A leucine at the very end of the target chain, preceded by two tyrosines, marks the site where a nanobody is modelled against 16S rRNA aminocarboxypropyltransferase. Nearby lie a glutamate-bearing helix and a loop that mixes hydrophobic residues with arginines.

Target sequence: MIRLYAFRDNSCDPRKCTVKRMEKWEMVRVVDSLDRIPRSSLILDPTAEQALSPADRGIPSITALDCSWEVLDTRTIKRWPTRRALPYLVAANPVNFGRPLRLTSVEAFAAALYILGEEDQARQVLSKFNWGLHFLELNAEPLGEYAAAKNSAEVVEIQSYYL

Starting nanobody sequence: EVQLVESGGGVVQPGGSLRLSCAASGFTSSGPGMYWYRQAAGIERELIARINGRDRTWYVDSVKGRFTISRDNSENTMYLQMNSLRAEDTGLYYCAKFEWIKGTFLIEAIWGQGTLVTVSS

In silico complex, binder last:
């Protein structure tokens, strides 16, 4: 089990925030201050230069930034040395169904967990959402290949076939 | 700049067939994937079919067995063969491609202007 953190500020609509439902089920620790995020945490950052890959296995926690990106800039998150972008994946959530990389936080956590070898945990967090497990079915082929890759460079090569 | 032009839409009776085409032109840094979306009145665009760079296909359940996506790389054209059309298939059909924003893992959508399919008696 990998620990999950979410940074959440006042800009997020609580009714649409998958992080709030995950917190209710004690699957994520929600923090309102960046200082409460461990420096060793892997930050899911779509502007990162490296894709998440199996080479990142062994990290103690994953952090999602569930806030307006207007509040955060790249200088702020550079304090965390491990920042990774998710590779090509397609959203299963009802708001953005079928859209590449329009993932909710729970989808982002599940994808990260799956690639890092924590498939059971990925299924557990998705199971709290009616549409959640469909995310794994929709992305079965690329997720399987990403999880079998050696490193970020191989993940980038794999995603070129899907986008 | 990549441009997508859909064609082949029209009016057809239930049970009929149509073949949609999507011609891609211009230089592309987009990936090999190609996508068909459909938009019914009052509804957001939904993905209905896609084909990836290994020619593997995916279809939404409501069209499985009736629609077939294919492409001709020599003509840079994607097709959607639609058989056994139903009234609920009425809508505006878009082809799409997606590009990486260089130096990031962000993407940008490239949409065609759409071709209208009307299934009515």
């Amino acid at each position: 089990m990998i620990r999950l953190y979410a940074f959440r500020d006042n800009s997020c609509d609580p009714r649409k925030c998958t992080v709030k439902r995950m917190e209710k089920w004690e699957m994520v620790r929600v923090v309102d201050s960046l200082d409460r995020i461990p420096r060793s945490s892997l930050i899911l950052d779509p502007t990162a230069e490296q894709a998440l890959s199996p080479a990142d296995r062994g990290i103690p926690s994953i952090t999602a930034l569930d806030c307006s990106w207007e509040v955060l800039d790249t200088r702020t998150i550079k304090r965390w040395p491990t920042r990774r972008a998710l590779p090509y994946l397609v959203a299963a959530n009802p708001v953005n169904f079928g859209r590449p990389l329009r993932l909710t936080s729970v989808e982002a956590f599940a994808a990260a967990l799956y690639i890092l070898g924590e498939e059971d945990q990925a299924r557990q967090v998705l199971s709290k959402f009616n549409w959640g497990l469909h995310f794994l079915e929709l992305n079965a082929e690329p997720l399987g290949e990403y999880a079998a890759a050696k490193n970020s460079a191989e993940v980038v090569e794999i995603q070129s076939y899907y986008l | 700049e990549v441009q997508l032009v859909e064609s082949g839409g029209g009016v057809v009776q239930p049970g009929g067939s149509l073949r949609l085409s999507c011609a891609a032109s211009g230089f592309t840094s987009s990936g090999p994937g190609m996508y068909w979306y459909r938009q019914a009145a009052g509804i957001e665009r939904e993905l209905i079919a896609r084909i990836n760079g290994r020619d593997r296909t995916w279809y939404v359940d409501s069209v499985k067995g009736r629609f077939t996506i294919s492409r001709d790389n020599s003509e840079n054209t994607m097709y959607l063969q639609m058989n056994s059309l139903r009234a609920e298939d009425t809508g505006l059909y878009y082809c799409a491609k997606f590009e990486w924003i260089k130096g990031t893992f962000l993407i940008e959508a490239i949409w065609g202007q759409g071709t209208l399919v009307t299934v009515s008696s």

All structures and binding effects described here are computed, and none is measured. Numbering is sequential along each chain and follows no antibody scheme. Residues belong to the nanobody unless marked as the target's. Each variant is built on and compared with the template, the best design so far, which is initially the starting sequence.

## Variant 1: G33F

G33F is predicted to be strongly deleterious. In the template, G33 of CDR1 forms a backbone-to-backbone hydrogen bond with the target's terminal L163. Such a close approach probably leaves little room for a phenyl ring, although the variant cannot be placed reliably enough to show this.

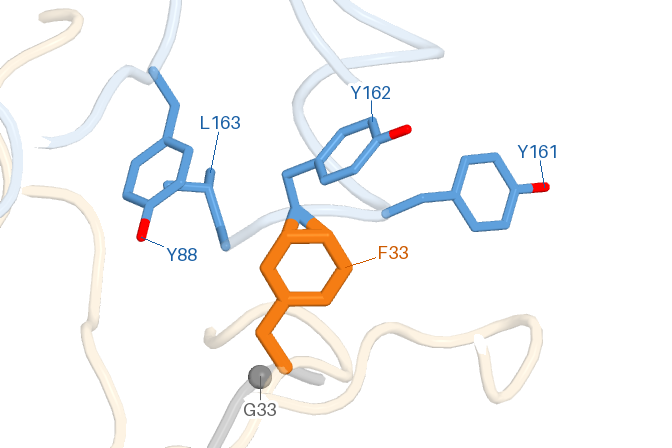
G33F beside target Y88, Y161, Y162 and L163, with the old side chain in gray, the new one in orange and target residues in blue. In every panel, a dashed line is a polar contact in that particular model; some don't hold up in repeat predictions, and the text doesn't count them.

## Variant 2: R50H/N52D

R50H/N52D is predicted to be neutral and is not adopted. In CDR2, R50 hydrogen-bonds to the backbone of target L138, whereas the shorter histidine only grazes target Y88. Aspartate, similar in size to asparagine, keeps position 52 against target Y162. Y35 and Y37 lose hydrogen bonds to the target backbone, perhaps offset by new contacts from R45 to target R99 and from R56 to target Y162.

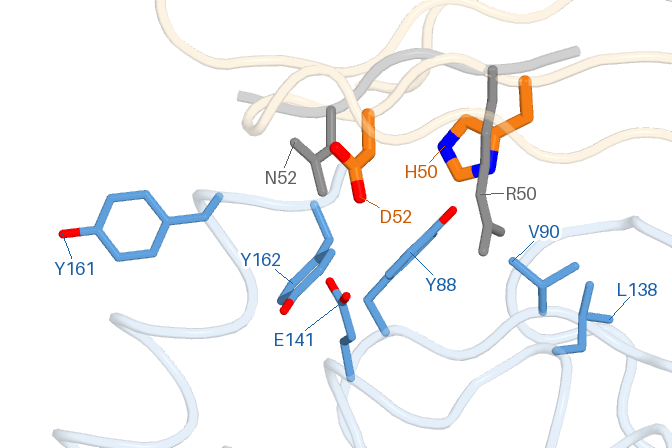
R50H/N52D with target Y88, L138, E141 and Y162.

## Variant 3: F105L

The F105L variant is a poorer predicted binder. F105 of CDR3 rests against target E49, Q50, A51, A85, V156 and Q159. Leucine remains hydrophobic but may be too small to cover this broad patch. Its contacts are unknown because the modelled complex is uncertain.

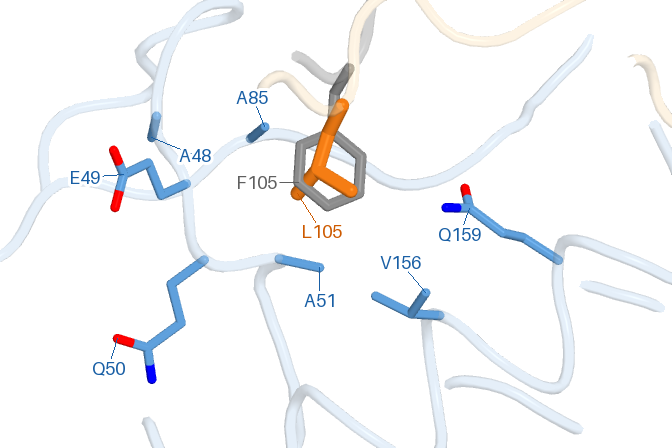
F105L among target E49, Q50, A51, A85, V156 and Q159.

## Variant 4: G33V

G33V is computed to be highly unfavorable. No dependable binding geometry emerges, so the fate of the backbone bond to target L163 is unknown. Valine is much smaller than phenylalanine, which suggests that even a modest branched side chain is too much here.

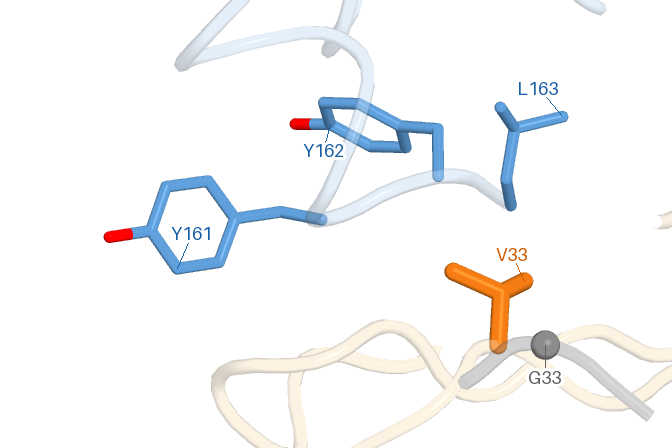
G33V next to target Y161, Y162 and L163.

## Variant 5: P32K

P32K is far superior by the score and becomes the template. Proline at this CDR1 position lies against target S160 and Y161, while lysine contacts target L163. In CDR2, R50 exchanges its bond to the target L138 backbone for a salt bridge with target E141 and packing against target Y162, to which N52 also gains a hydrogen bond. These gains appear to outweigh contacts lost by W58 and F98. Removing proline's backbone constraint may let both loops settle better.

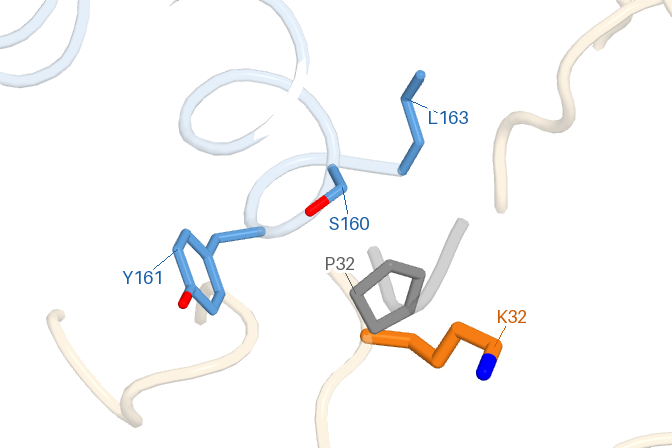
P32K with target S160, Y161 and L163.

## Variant 6: R56P

R56P yields a much poorer predicted binder. R56 of CDR2 lies along target E141 and forms a salt bridge with it. Proline scarcely reaches this glutamate, and the bridge from R50 disappears too. Besides removing a charge, proline offers no hydrogen-bond donor and may distort the loop.

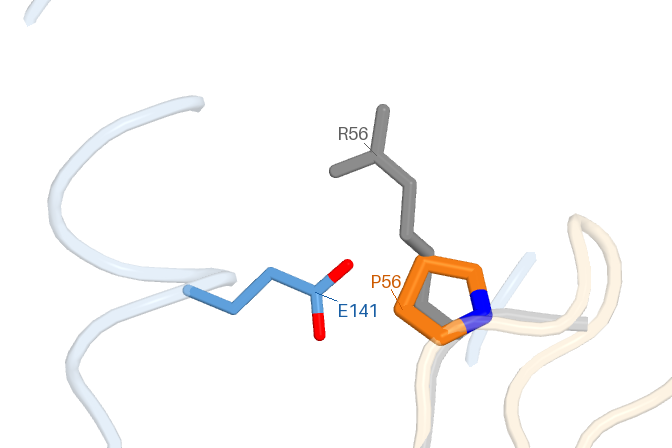
R56P opposite target E141.

## Variant 7: K32W/G53V

K32W/G53V is inferior by the score. Tryptophan only brushes target L163, where lysine is well seated. V53 in CDR2 preserves the backbone hydrogen bond to target Y161 and adds packing there. R50 shifts from target E141 and Y162 to target Y88 and L138, and N52 loses its hydrogen bond, largely undoing the arrangement that accompanies P32K. Neither mutation can be blamed individually.

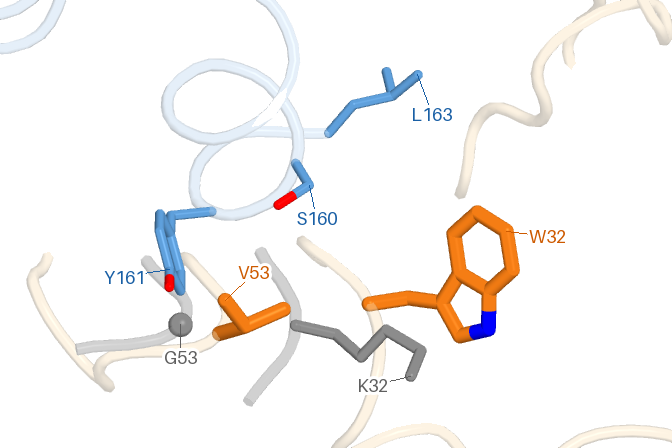
K32W/G53V near target S160, Y161 and L163.

## Variant 8: G33Y/R54Y

The pair G33Y/R54Y is predicted to be severely deleterious. In the template, G33 bonds to the target L163 backbone, while R54 of CDR2 forms a salt bridge with target E145 and leans on target Y161. The variant has no trustworthy modelled interface. The earlier G33 variants suggest that bulk there could suffice to explain the result, but the lost charge may contribute.

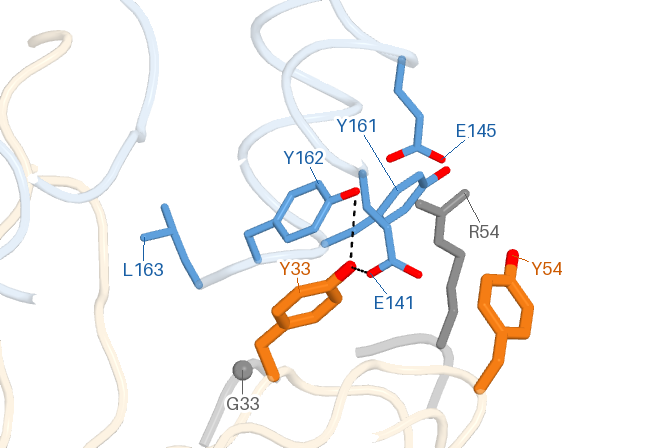
G33Y/R54Y with target E141, E145, Y161, Y162 and L163.

## Variant 9: Y35V

Y35V is computed to be unfavorable. Y35 of CDR1 packs against target Y88 and hydrogen-bonds both to it and to the target Y162 backbone. Valine makes no persistent contact, presumably because it is too short to span the gap. R50 also disengages from target E141 and Y162.

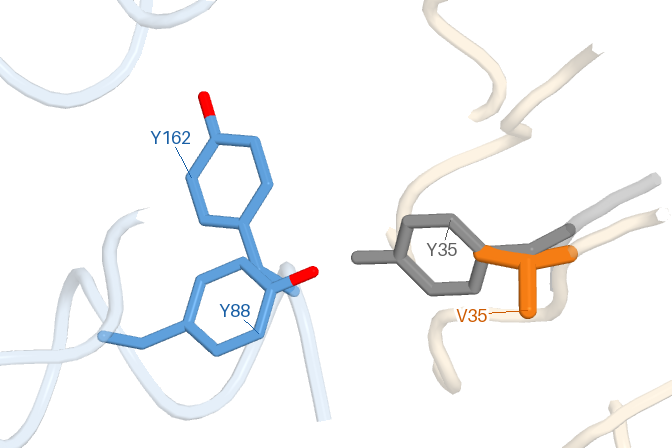
Y35V facing target Y88 and Y162.

## Variant 10: G33H/W100F

G33H/W100F is far inferior by the score. Both original residues meet target L163, G33 through its backbone and W100 of CDR3 through packing that extends to target Q159. The variant's placement is too uncertain to assign new contacts. The outcome fits the other G33 replacements, leaving the effect of W100F unresolved.

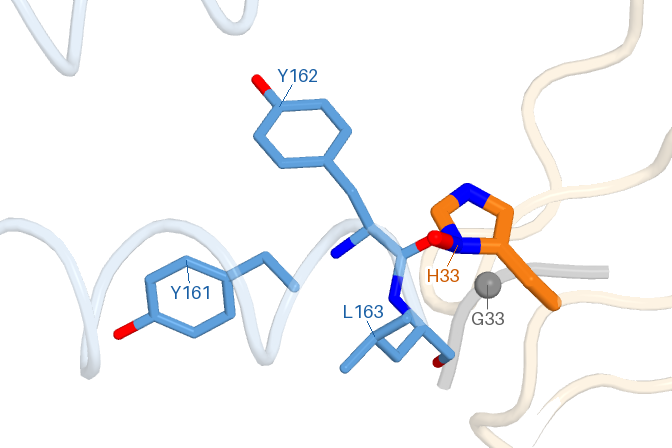
The G33H mutation beside target Y161, Y162 and L163.

## Variant 11: F98W

With F98W, the nanobody is a poorer predicted binder. The larger ring at this CDR3 position keeps the contact with target P100 and adds target R99, but I107 loses its packing against target Y88. The indole may displace neighboring side chains, so that extra surface gives no better fit.

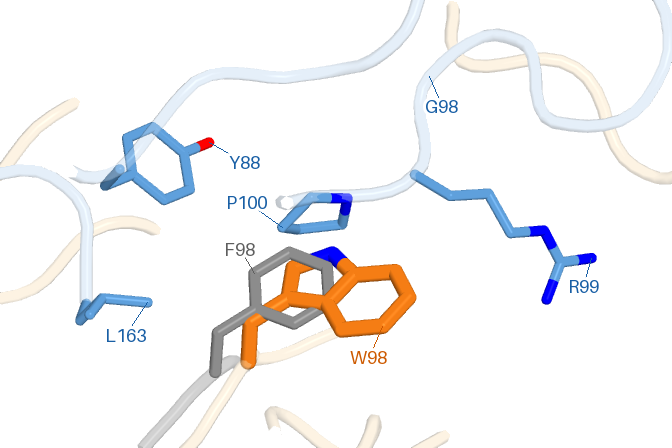
F98W with target Y88, G98, R99, P100 and L163.

## Variant 12: N52Y

N52Y is computed to be strongly unfavorable. Tyrosine still lies against target Y162, but its hydrogen bond goes to target E141 instead. Despite some new contacts elsewhere, the salt bridges from R50 to target E141 and from R54 to target E145 are lost, as is K32 packing against target L163. The ring probably crowds CDR2 where it meets the acidic helix.

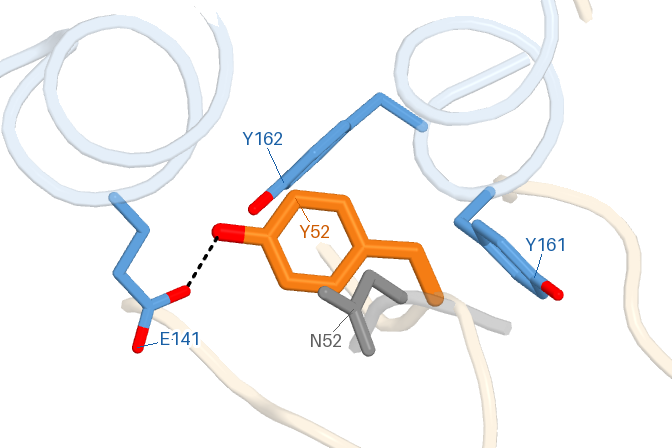
N52Y among target E141, Y161 and Y162.

## Variant 13: R56S/A109E

R56S/A109E is predicted to be beneficial, and both mutations enter the template. Serine replaces the R56 salt bridge to target E141 with a hydrogen bond, keeping a polar link that proline lacks. In CDR3, where A109 has no stable contact, glutamate forms a salt bridge with target R99 and rests against target P100. Framework W111 also comes to touch target R99. The new charge pair is a plausible source of the gain, but neither mutation is tested alone.

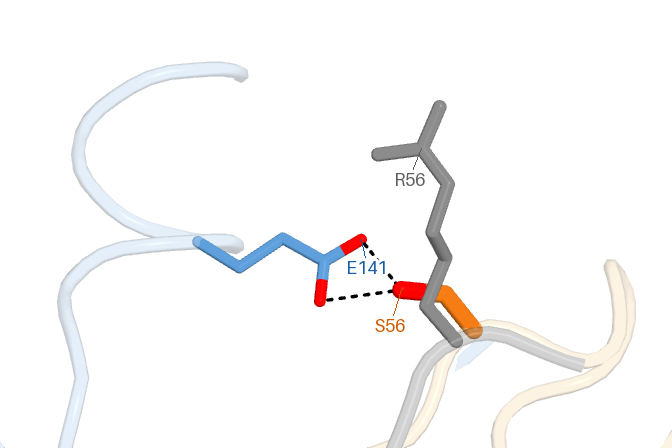
The R56S mutation beside target E141.

## Variant 14: Y35F

Y35F is about equal by the score, so the template keeps tyrosine. Without the hydroxyl, the hydrogen bonds to target Y88 and Y162 give way to ring packing against target Y88 and L163. The G33 backbone bond and R50 salt bridge are lost, while framework Y37 and L47 gain contacts with target R99 and F97, respectively. Together with Y35V, this suggests that the ring matters more than its hydroxyl.

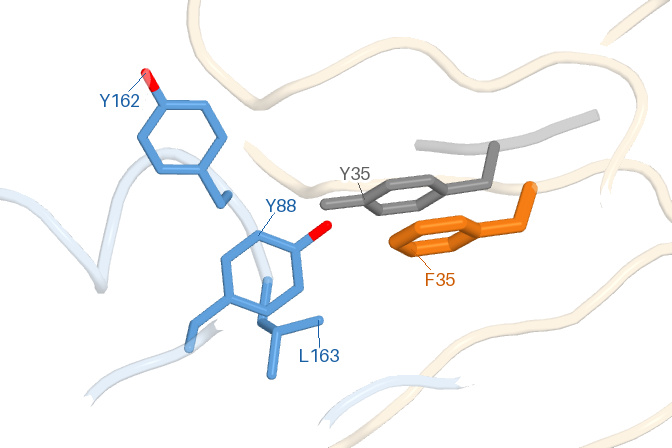
Y35F with target Y88, Y162 and L163.

## Variant 15: R54D

R54D makes a far poorer predicted binder. The salt bridge to target E145 and the packing against target Y161 vanish, and aspartate finds no lasting partner. R50 and S56 also release target E141, and G33 loses its backbone bond. Repulsion between the new carboxylate and the acidic helix is the likely cause.

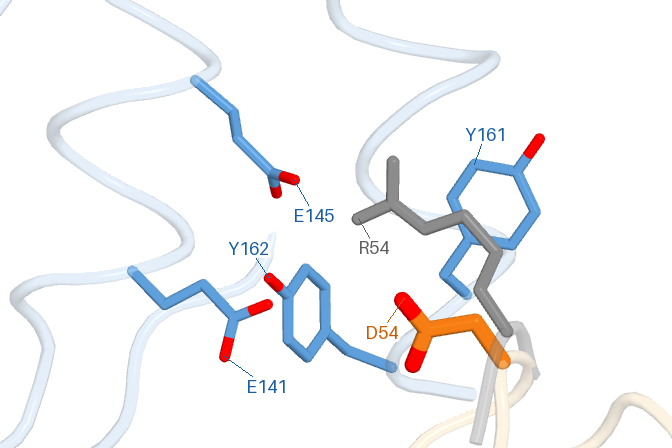
R54D facing target E141, E145, Y161 and Y162.

## Variant 16: Y35R

Y35R is predicted to be highly deleterious. Arginine reproduces the hydrogen bonds to target Y88 and the target Y162 backbone, and also touches target L163, so its own contacts do not explain the result. Losses elsewhere include K32 packing and the R50 salt bridge. One possibility is the cost of partly burying a charge in a space suited to an aromatic ring.

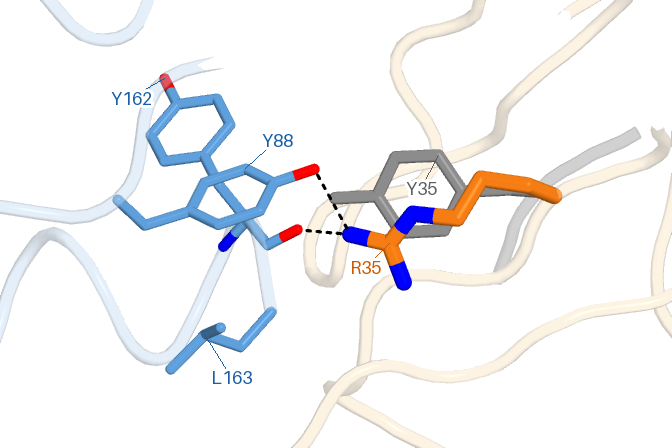
Y35R near target Y88, Y162 and L163.

## Variant 17: W100L

W100L is computed to be favorable and is carried forward. Leucine keeps tryptophan's contact with target L163 and gives up target Q159. L106 gains packing against target P46, while I107 leaves target L163 and E46 leaves target F97. The contacts show no obvious net gain, but a smaller hydrophobic side chain may let CDR3 fit more easily around the target's terminus.

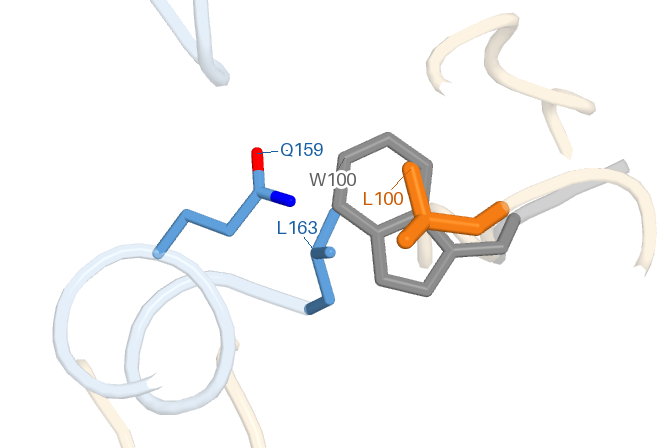
W100L beside target Q159 and L163.

## Variant 18: G33M

G33M is greatly inferior by the score and is not retained. Methionine preserves the backbone bond to target L163 and adds packing against target Y162 and L163. However, K32 loses its contact with target L163, and both R50 and S56 lose their bonds to target E141. Accommodating a side chain here seems to displace the surrounding interface even when the backbone bond survives.

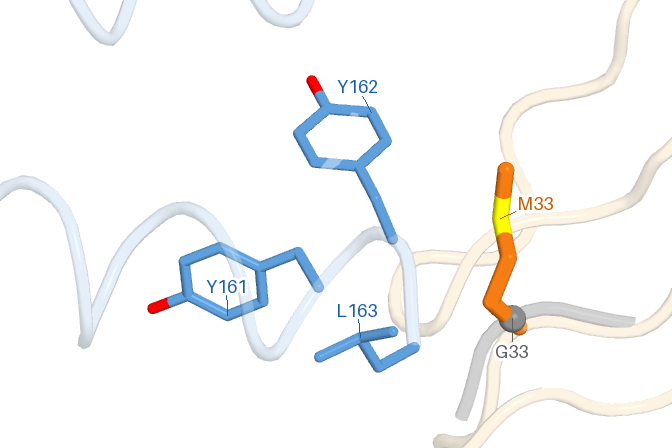
G33M with target Y161, Y162 and L163.

## Final design and target preferences

The best design carries P32K/R56S/W100L/A109E. It is a far better predicted binder than the starting nanobody, and its interface is modelled with confidence.

Final nanobody sequence: EVQLVESGGGVVQPGGSLRLSCAASGFTSSGKGMYWYRQAAGIERELIARINGRDSTWYVDSVKGRFTISRDNSENTMYLQMNSLRAEDTGLYYCAKFELIKGTFLIEEIWGQGTLVTVSS

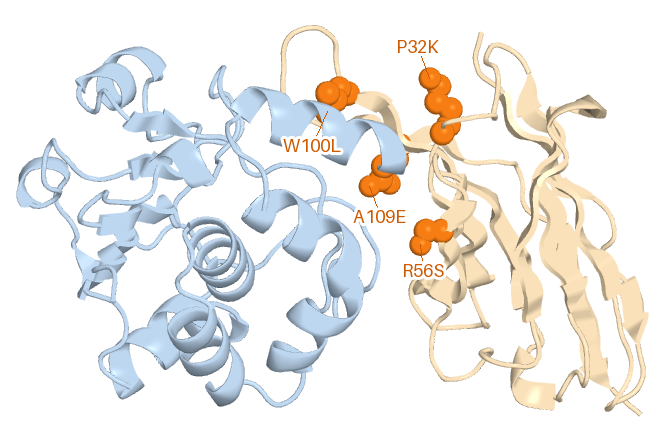
The whole final complex, with the target in pale blue, the nanobody in pale orange and the side chains of P32K/R56S/W100L/A109E as orange spheres.

At the target's terminus, the predictions favor a close backbone approach, with G33 bonded to target L163 and G53 to target Y161. Around target L163, they prefer lysine to proline at position 32 and leucine to tryptophan at position 100. Position 35 calls for an aromatic ring, either tyrosine or phenylalanine, against target Y88.

The favored design also complements the target's charges. R50 and R54 face the helix carrying target E141 and E145, supported by the small polar N52 and S56. E109 pairs with target R99 and R102, although its predicted benefit is seen only together with R56S. In CDR3, phenylalanine is preferred at position 98, against target P100, and at position 105, on the patch around target A51 and V156. L106 and I107 add further hydrophobic packing, though neither is varied.

The predictions disfavor every tested replacement of G33, a short or charged side chain at position 35, a bulky ring at 52, a negative charge at 54 and proline at 56. They also argue against enlarging F98 or shrinking F105.